Target, bacterial Endonuclease I: MALKQRKGTSKGRAKSRLPQRKRTHPTSKYRSKFEAGVATSLQQRNLPFSYEPIVLDYVIQAKYTPDLILGNGIVVELKGFFSAQDRRKMLCVKEQHPELDIRMCFQNAKDKISRAKKSITYGAWATRHGFIWSSGTIPSSWYD

Starting nanobody, numbered sequentially along the chain: EVQLVESGGGLVQAGGSLRLSCVASGISVSSANLAWYRQPPGNERDWVATIDDDDIDYADSVKGRFTVSRDNAKNTLYLQMNSLEPEDTATYYCWDFINNIWGQGTLVTVSS

This is the structural model for those sequences.
Amino acid sequence: MALKQRKGTSKGRAKSRLPQRKRTHPTSKYRSKFEAGVATSLQQRNLPFSYEPIVLDYVIQAKYTPDLILGNGIVVELKGFFSAQDRRKMLCVKEQHPELDIRMCFQNAKDKISRAKKSITYGAWATRHGFIWSSGTIPSSWYD
Amino acid sequence: EVQLVESGGGLVQAGGSLRLSCVASGISVSSANLAWYRQPPGNERDWVATIDDDDIDYADSVKGRFTVSRDNAKNTLYLQMNSLEPEDTATYYCWDFINNIWGQGTLVTVSS
Repeated sequence: MALKQRKGTSKGRAKSRLPQRKRTHPTSKYRSKFEAGVATSLQQRNLPFSYEPIVLDYVIQAKYTPDLILGNGIVVELKGFFSAQDRRKMLCVKEQHPELDIRMCFQNAKDKISRAKKSITYGAWATRHGFIWSSGTIPSSWYD
Repeated sequence: EVQLVESGGGLVQAGGSLRLSCVASGISVSSANLAWYRQPPGNERDWVATIDDDDIDYADSVKGRFTVSRDNAKNTLYLQMNSLEPEDTATYYCWDFINNIWGQGTLVTVSS
């Protein structure tokens, strides 16, 4: 079964040809010049192929060790730098362990998750995703 | 002790407006870290908006239609909801995300 329709309607011509009406602009479907070169080689040899025709899921097993478990059972993750990998991990752990009360204590919750001008802060990210969090210290109210 | 009480929910026609209130006690709204969440019928709670110090942040689905504000004299956080759509139907909650205190919720029903 064909997984995707391929486009190959127009190809560029040698530069020596005269300027003329607009033609179908070559569309670069490839992510790099190397991929394009391989694809061109296959096409020139009339060898059939499909480019990125399917998406496959895969699973990587990983383990999470909480930084702290408070005396009342609250799980606390302490973060100075909160990377994209850390954010993905915390989301997965929260989703897969809904019985745990997992909270974040940031060294500085006003730090930005990226360098973009409109980047949200660590605290804003945590709130958007339903985490209880604090900055600088673990508040006494977490033990109430 | 921190307490949050929501009010102002009700039945409203699509395209209409409603203002929700979250009255706080035990904390000051002027410096509070509060969020609005909503729970559509049969679904999980969804984030709506956050006020964290001077920063106000909105979910994409409500930007331009919903506005958060404070009334420090009444120690109240407001959610002004305009151009309401049936998809906005939910129980709306005010949440103190530092102290983990939720209000009881107020039901908003948007009819088509």

All structures and effects on binding described here are computed predictions, not experimental measurements.

## Variant 1: p.Asn100Val

Valine replaces Asn100 in the binder's CDR3. The starting design has no reliable pose, so the asparagine has no assignable partners. The variant is a poorer predicted binder than the start. It also lacks a reliable pose, leaving no contacts to explain the drop.

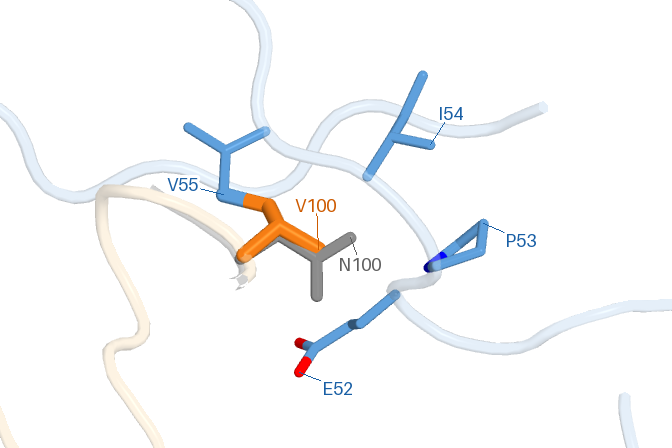
p.Asn100Val with the old binder overlaid on the new pose: old side chain gray, new orange, and target Glu52, Pro53, Ile54 and Val55 blue. Throughout, dashed lines are the polar contacts of just the one model drawn; only those that persist from model to model count as bonds in the text.

## Variant 2: p.Asp52Ile

In CDR2, Asp52, likewise without defined partners, becomes isoleucine. This variant scores above the start and becomes the incumbent. A pose emerges with Ile52 against target Gly123, Ala124 and Trp133, a nonpolar patch that probably suits a hydrocarbon better than a carboxylate.

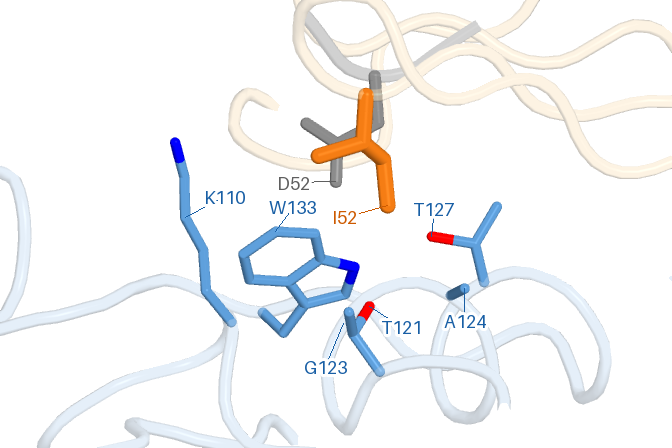
p.Asp52Ile beside target Gly123, Ala124, Thr127 and Trp133.

## Variant 3: p.Phe97Leu

Leucine replaces CDR3 Phe97, which rests against target Thr127 and Trp133 and shares a backbone hydrogen bond with the latter. The result is a far poorer predicted binder. No dependable pose remains; perhaps the forked side chain fits badly beside that backbone pairing.

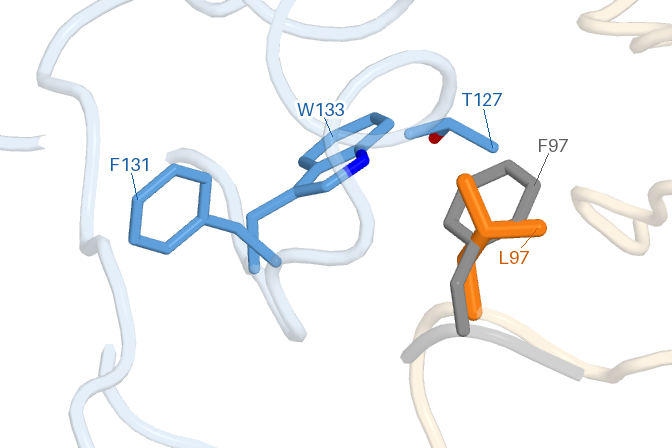
p.Phe97Leu overlaid on the earlier pose, with target Thr127, Phe131 and Trp133.

## Variant 4: p.Ala35Leu

Ala35 in CDR1, which only grazes target Thr127, grows to leucine. The variant scores far below the incumbent. It cannot be placed with confidence, suggesting too little room here for leucine.

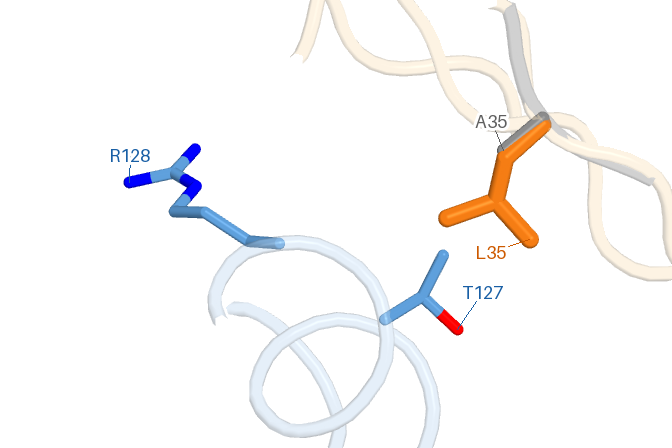
p.Ala35Leu overlaid on the earlier pose, with target Thr127 and Arg128.

## Variant 5: p.Phe97Pro

Binder Phe97, lying against target Thr127 and Trp133, now becomes proline. This is a far better predicted binder and takes over as the incumbent, carrying Ile52 with it.

Pro97 keeps both contacts and the backbone hydrogen bond. Binder Asn33 now meets target Trp133, and binder Ile52 reaches target Thr127. Binder Asp53 trades its salt bridge with target Lys110 for packing, while binder Asp57 loses its bridge to target Arg128. Proline may hold CDR3 in a shape suited to the backbone pairing, a restraint leucine cannot supply.

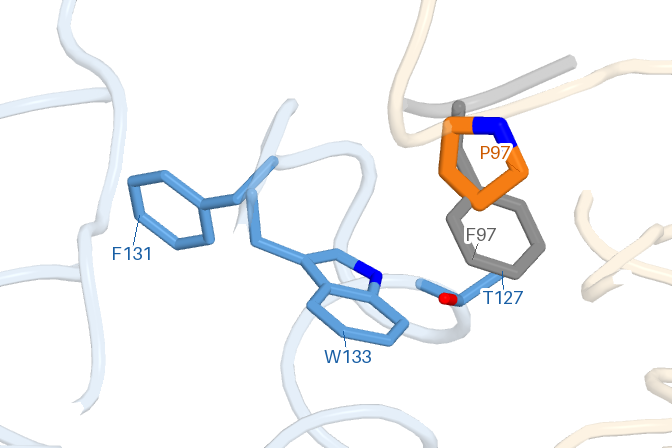
p.Phe97Pro beside target Thr127, Phe131 and Trp133.

## Variant 6: p.Trp95Glu

Glutamate replaces CDR3 Trp95, which covers target Thr127, Gly130 and Phe131. The variant scores far below the incumbent. Its placement becomes uncertain, probably because a smaller, charged side chain cannot stand in for the broad aromatic ring.

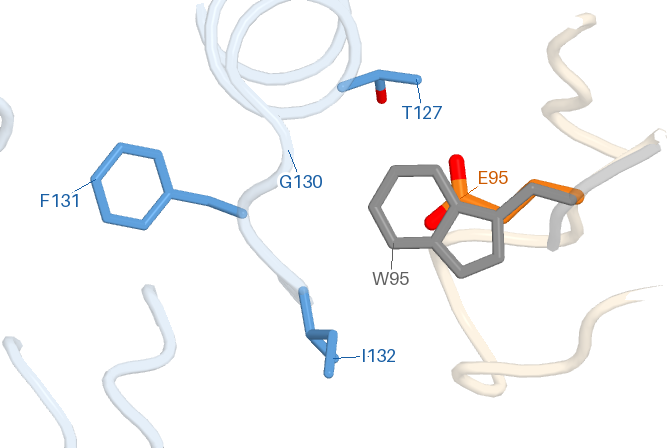
p.Trp95Glu overlaid on the earlier pose, with target Thr127, Gly130, Phe131 and Ile132.

## Variant 7: p.Ile98Glu

CDR3 Ile98 leans on target Trp133 and hydrogen-bonds through its backbone to target Trp142. Glutamate here gives a much poorer predicted binder. The hydrogen bond survives, but binder positions 98 and 52 both lose target Trp133, and Ile52 also leaves target Thr127. The salt bridges of binder Asp53 and Asp57 return, apparently without compensating for the lost nonpolar packing.

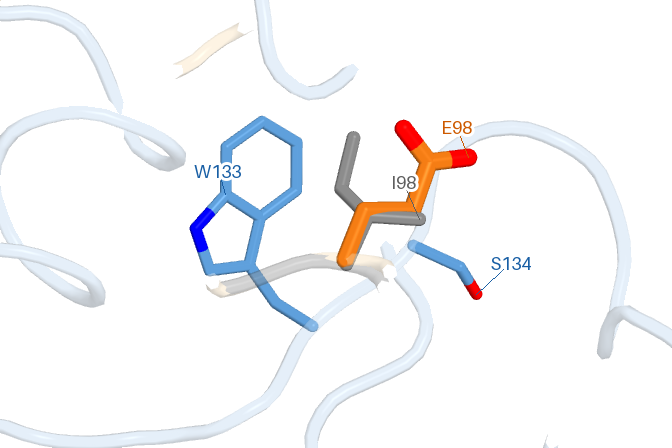
p.Ile98Glu beside target Trp133 and Ser134.

## Variant 8: p.Ile98Leu

Binder Ile98, in contact with target Trp133 and Trp142, is exchanged for its isomer leucine. The variant scores below the incumbent. Leu98 retains the backbone hydrogen bond but lies against target Ser134 instead of Trp133, and binder Ile52 loses target Thr127. Branching therefore seems to matter alongside hydrophobicity.

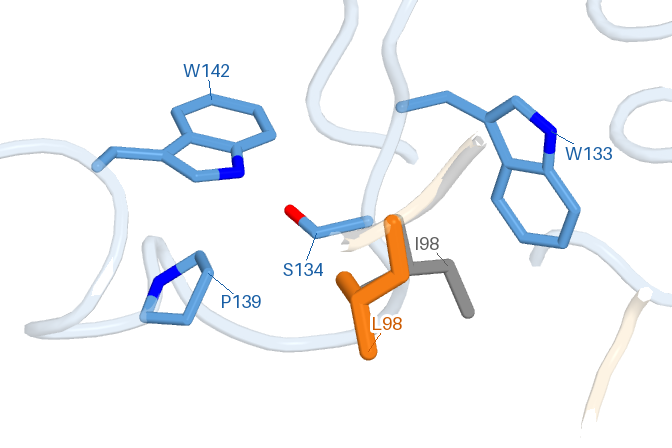
p.Ile98Leu among target Trp133, Ser134, Pro139 and Trp142.

## Variant 9: p.Asn100Ser

Serine replaces binder Asn100, which in the incumbent sits against target Ile132. A poorer predicted binder results. Ser100 keeps that partner, so the contacts do not explain the difference.

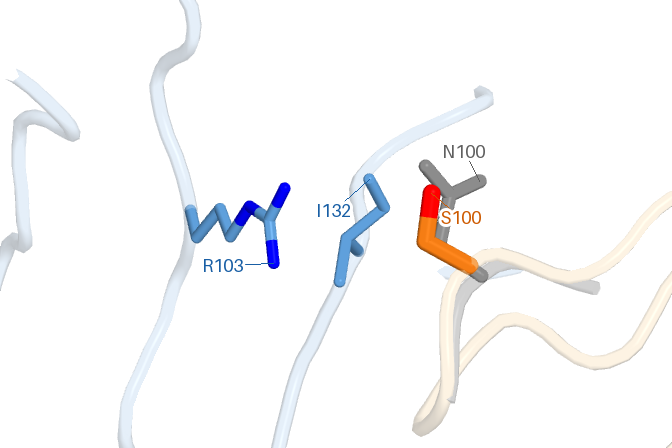
p.Asn100Ser beside target Arg103 and Ile132.

## Variant 10: p.Asn100Ile

The same binder asparagine, next to target Ile132, becomes isoleucine. This variant scores far below the incumbent. Despite the nonpolar neighbour, no convincing pose is found. Branching close to the backbone may disturb the shape of CDR3.

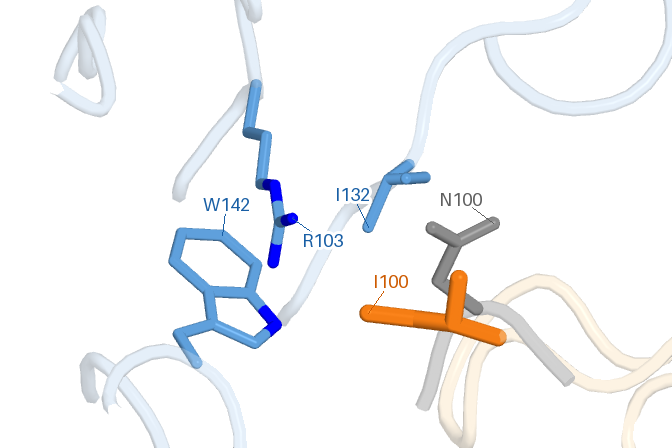
p.Asn100Ile with target Arg103, Ile132 and Trp142.

## Variant 11: p.Asp53Gly and p.Pro97Phe

CDR2 Asp53, resting on target Lys110, becomes glycine, while binder Pro97, against target Thr127 and Trp133, reverts to phenylalanine. The pair makes a far poorer predicted binder, with no trustworthy pose. The reversion undoes a large gain, yet variant 2 has a defined pose with Phe97 and differs only at position 53. Glycine thus appears to add its own cost, perhaps by loosening CDR2 or removing the lysine contact.

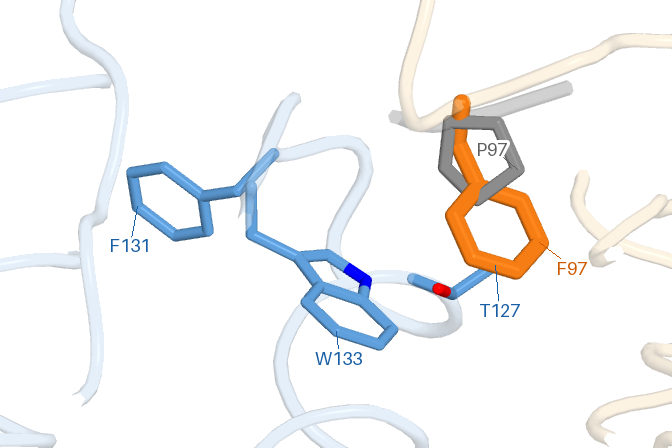
p.Pro97Phe with target Thr127, Phe131 and Trp133.

## Variant 12: p.Ile52Leu and p.Asn100Asp

Leucine replaces binder Ile52, which spans target Gly123, Ala124, Thr127 and Trp133, and aspartate replaces binder Asn100 beside target Ile132. Together they score below the incumbent. Leu52 retains only target Ala124 and Trp133, while Asp100 stays on Ile132. Reduced packing or the added charge could be responsible; this variant cannot separate them.

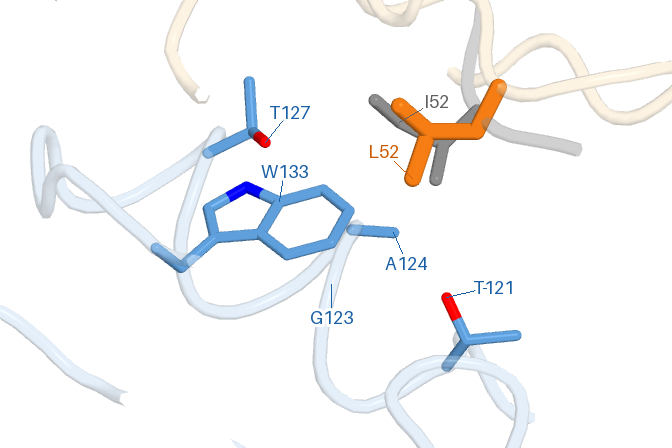
p.Ile52Leu beside target Gly123, Ala124, Thr127 and Trp133.

## Variant 13: p.Thr50Ser and p.Asp55Asn

In CDR2, Thr50, packed against target Thr127, becomes serine, and Asp55, brushing target Thr121, becomes asparagine. The variant is a better predicted binder, and both replacements enter the incumbent. Ser50 only skims target Thr127, and Asn55 has no persistent partner, so added contact does not explain the gain. Less crowding or less negative charge might, but neither replacement can be credited alone.

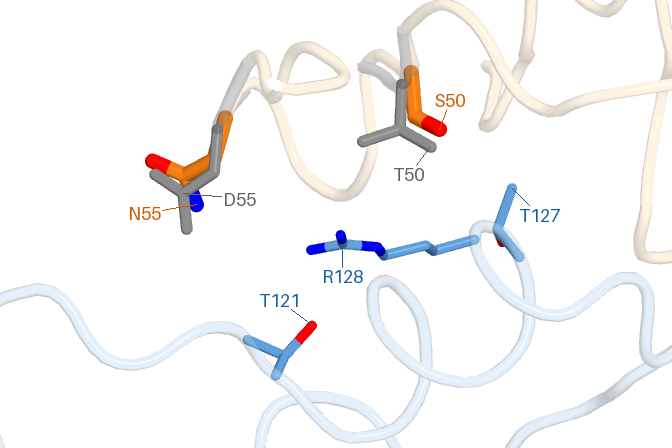
p.Thr50Ser and p.Asp55Asn with target Thr121, Thr127 and Arg128.

## Variant 14: p.Ser50Val

Binder Ser50, in light contact with target Thr127, changes to valine. The variant scores below the new incumbent, although Val50 presses on both target Thr127 and Arg128. The site may prefer a small or hydroxyl-bearing residue to extra packing.

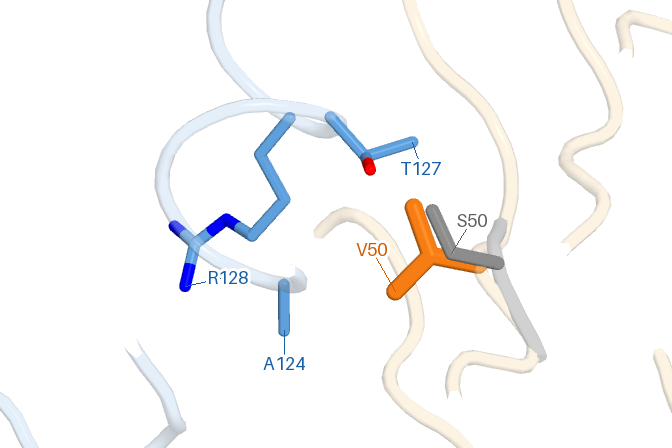
p.Ser50Val beside target Ala124, Thr127 and Arg128.

## Variant 15: p.Asn99Phe and p.Asn100Val

In CDR3, phenylalanine replaces Asn99, which hydrogen-bonds to target Ser141, and valine replaces Asn100 against target Ile132. This is a much poorer predicted binder. Phe99 merely brushes the serine, while Val100 keeps the isoleucine contact. The lost hydrogen bond may contribute, but p.Asn100Val is already unfavorable alone in the starting design, so either replacement could matter.

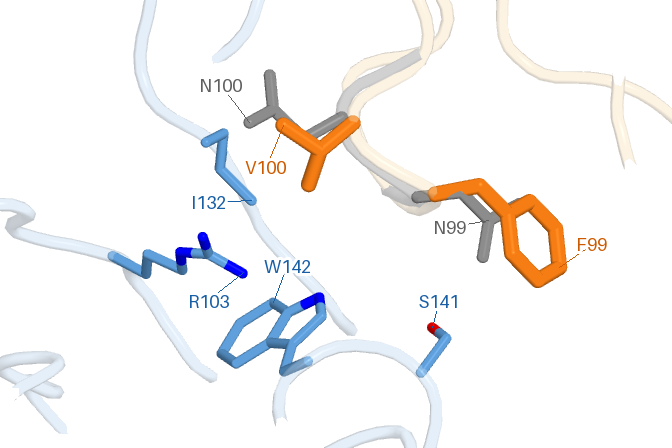
p.Asn99Phe and p.Asn100Val with target Arg103, Ile132, Ser141 and Trp142.

## Variant 16: p.Asn100Phe

Phenylalanine takes the place of binder Asn100, the neighbour of target Ile132. The variant scores far below the incumbent. Phe100 still meets that residue, so the contacts leave the drop unexplained. Asparagine may support a loop geometry that the other residues tried here reproduce poorly.

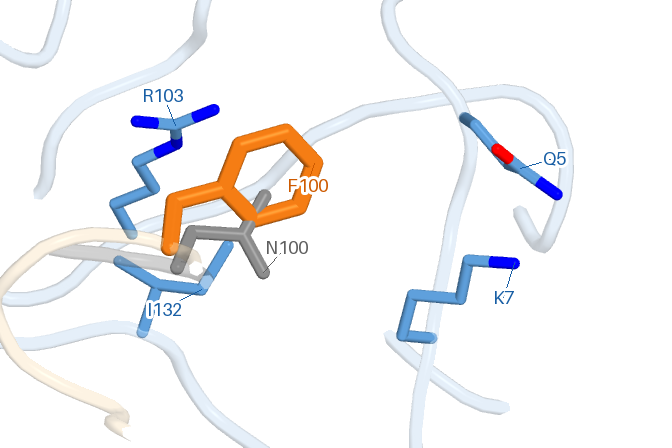
p.Asn100Phe with the old binder overlaid on the new pose, showing target Gln5, Lys7, Arg103 and Ile132.

## The resulting design

The best design is variant 13, carrying p.Thr50Ser, p.Asp52Ile, p.Asp55Asn and p.Phe97Pro. It is a far better predicted binder than the start, with a confidently modelled interface.

Final sequence: EVQLVESGGGLVQAGGSLRLSCVASGISVSSANLAWYRQPPGNERDWVASIIDDNIDYADSVKGRFTVSRDNAKNTLYLQMNSLEPEDTATYYCWDPINNIWGQGTLVTVSS

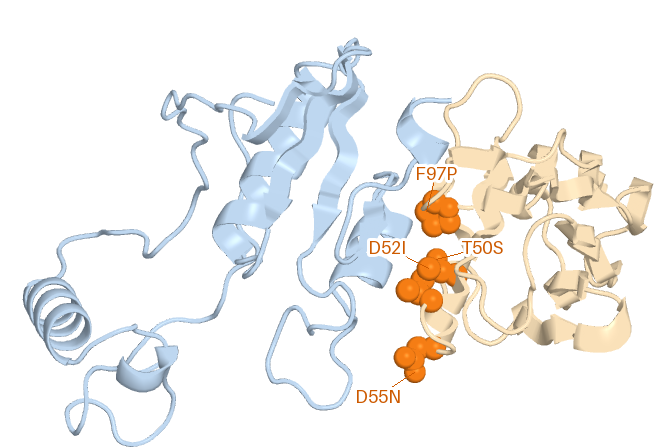
The whole final complex, with the target pale blue, the binder pale orange and side chains that differ from the start as orange spheres.

## What this target wants

The predictions favor closely fitted nonpolar side chains around target Thr127 and Trp133. On the binder, that means isoleucine at 52 to span the target helix and Trp133, a broad tryptophan at 95, proline at 97 where the backbones pair, and isoleucine rather than leucine at 98. Binder Asn33 on target Trp133, framework Trp47 on target Arg128, and hydrogen bonds from framework Tyr37 to the target backbone at Thr127, Arg128 and Gly130 add to this core, though no variant tests them.

Around it, the predictions favor small or polar binder residues: Ala35, Ser50 (introduced together with Asn55), Asp53 by target Lys110, Asn99 by target Ser141, and Asn100 by target Ile132. They disfavor acidic side chains at binder positions 52, 95 and 98, leucine at 35 or 97, valine at 50, and hydrophobic residues or serine at 100. Extra contacts or salt bridges do not by themselves make a better predicted binder.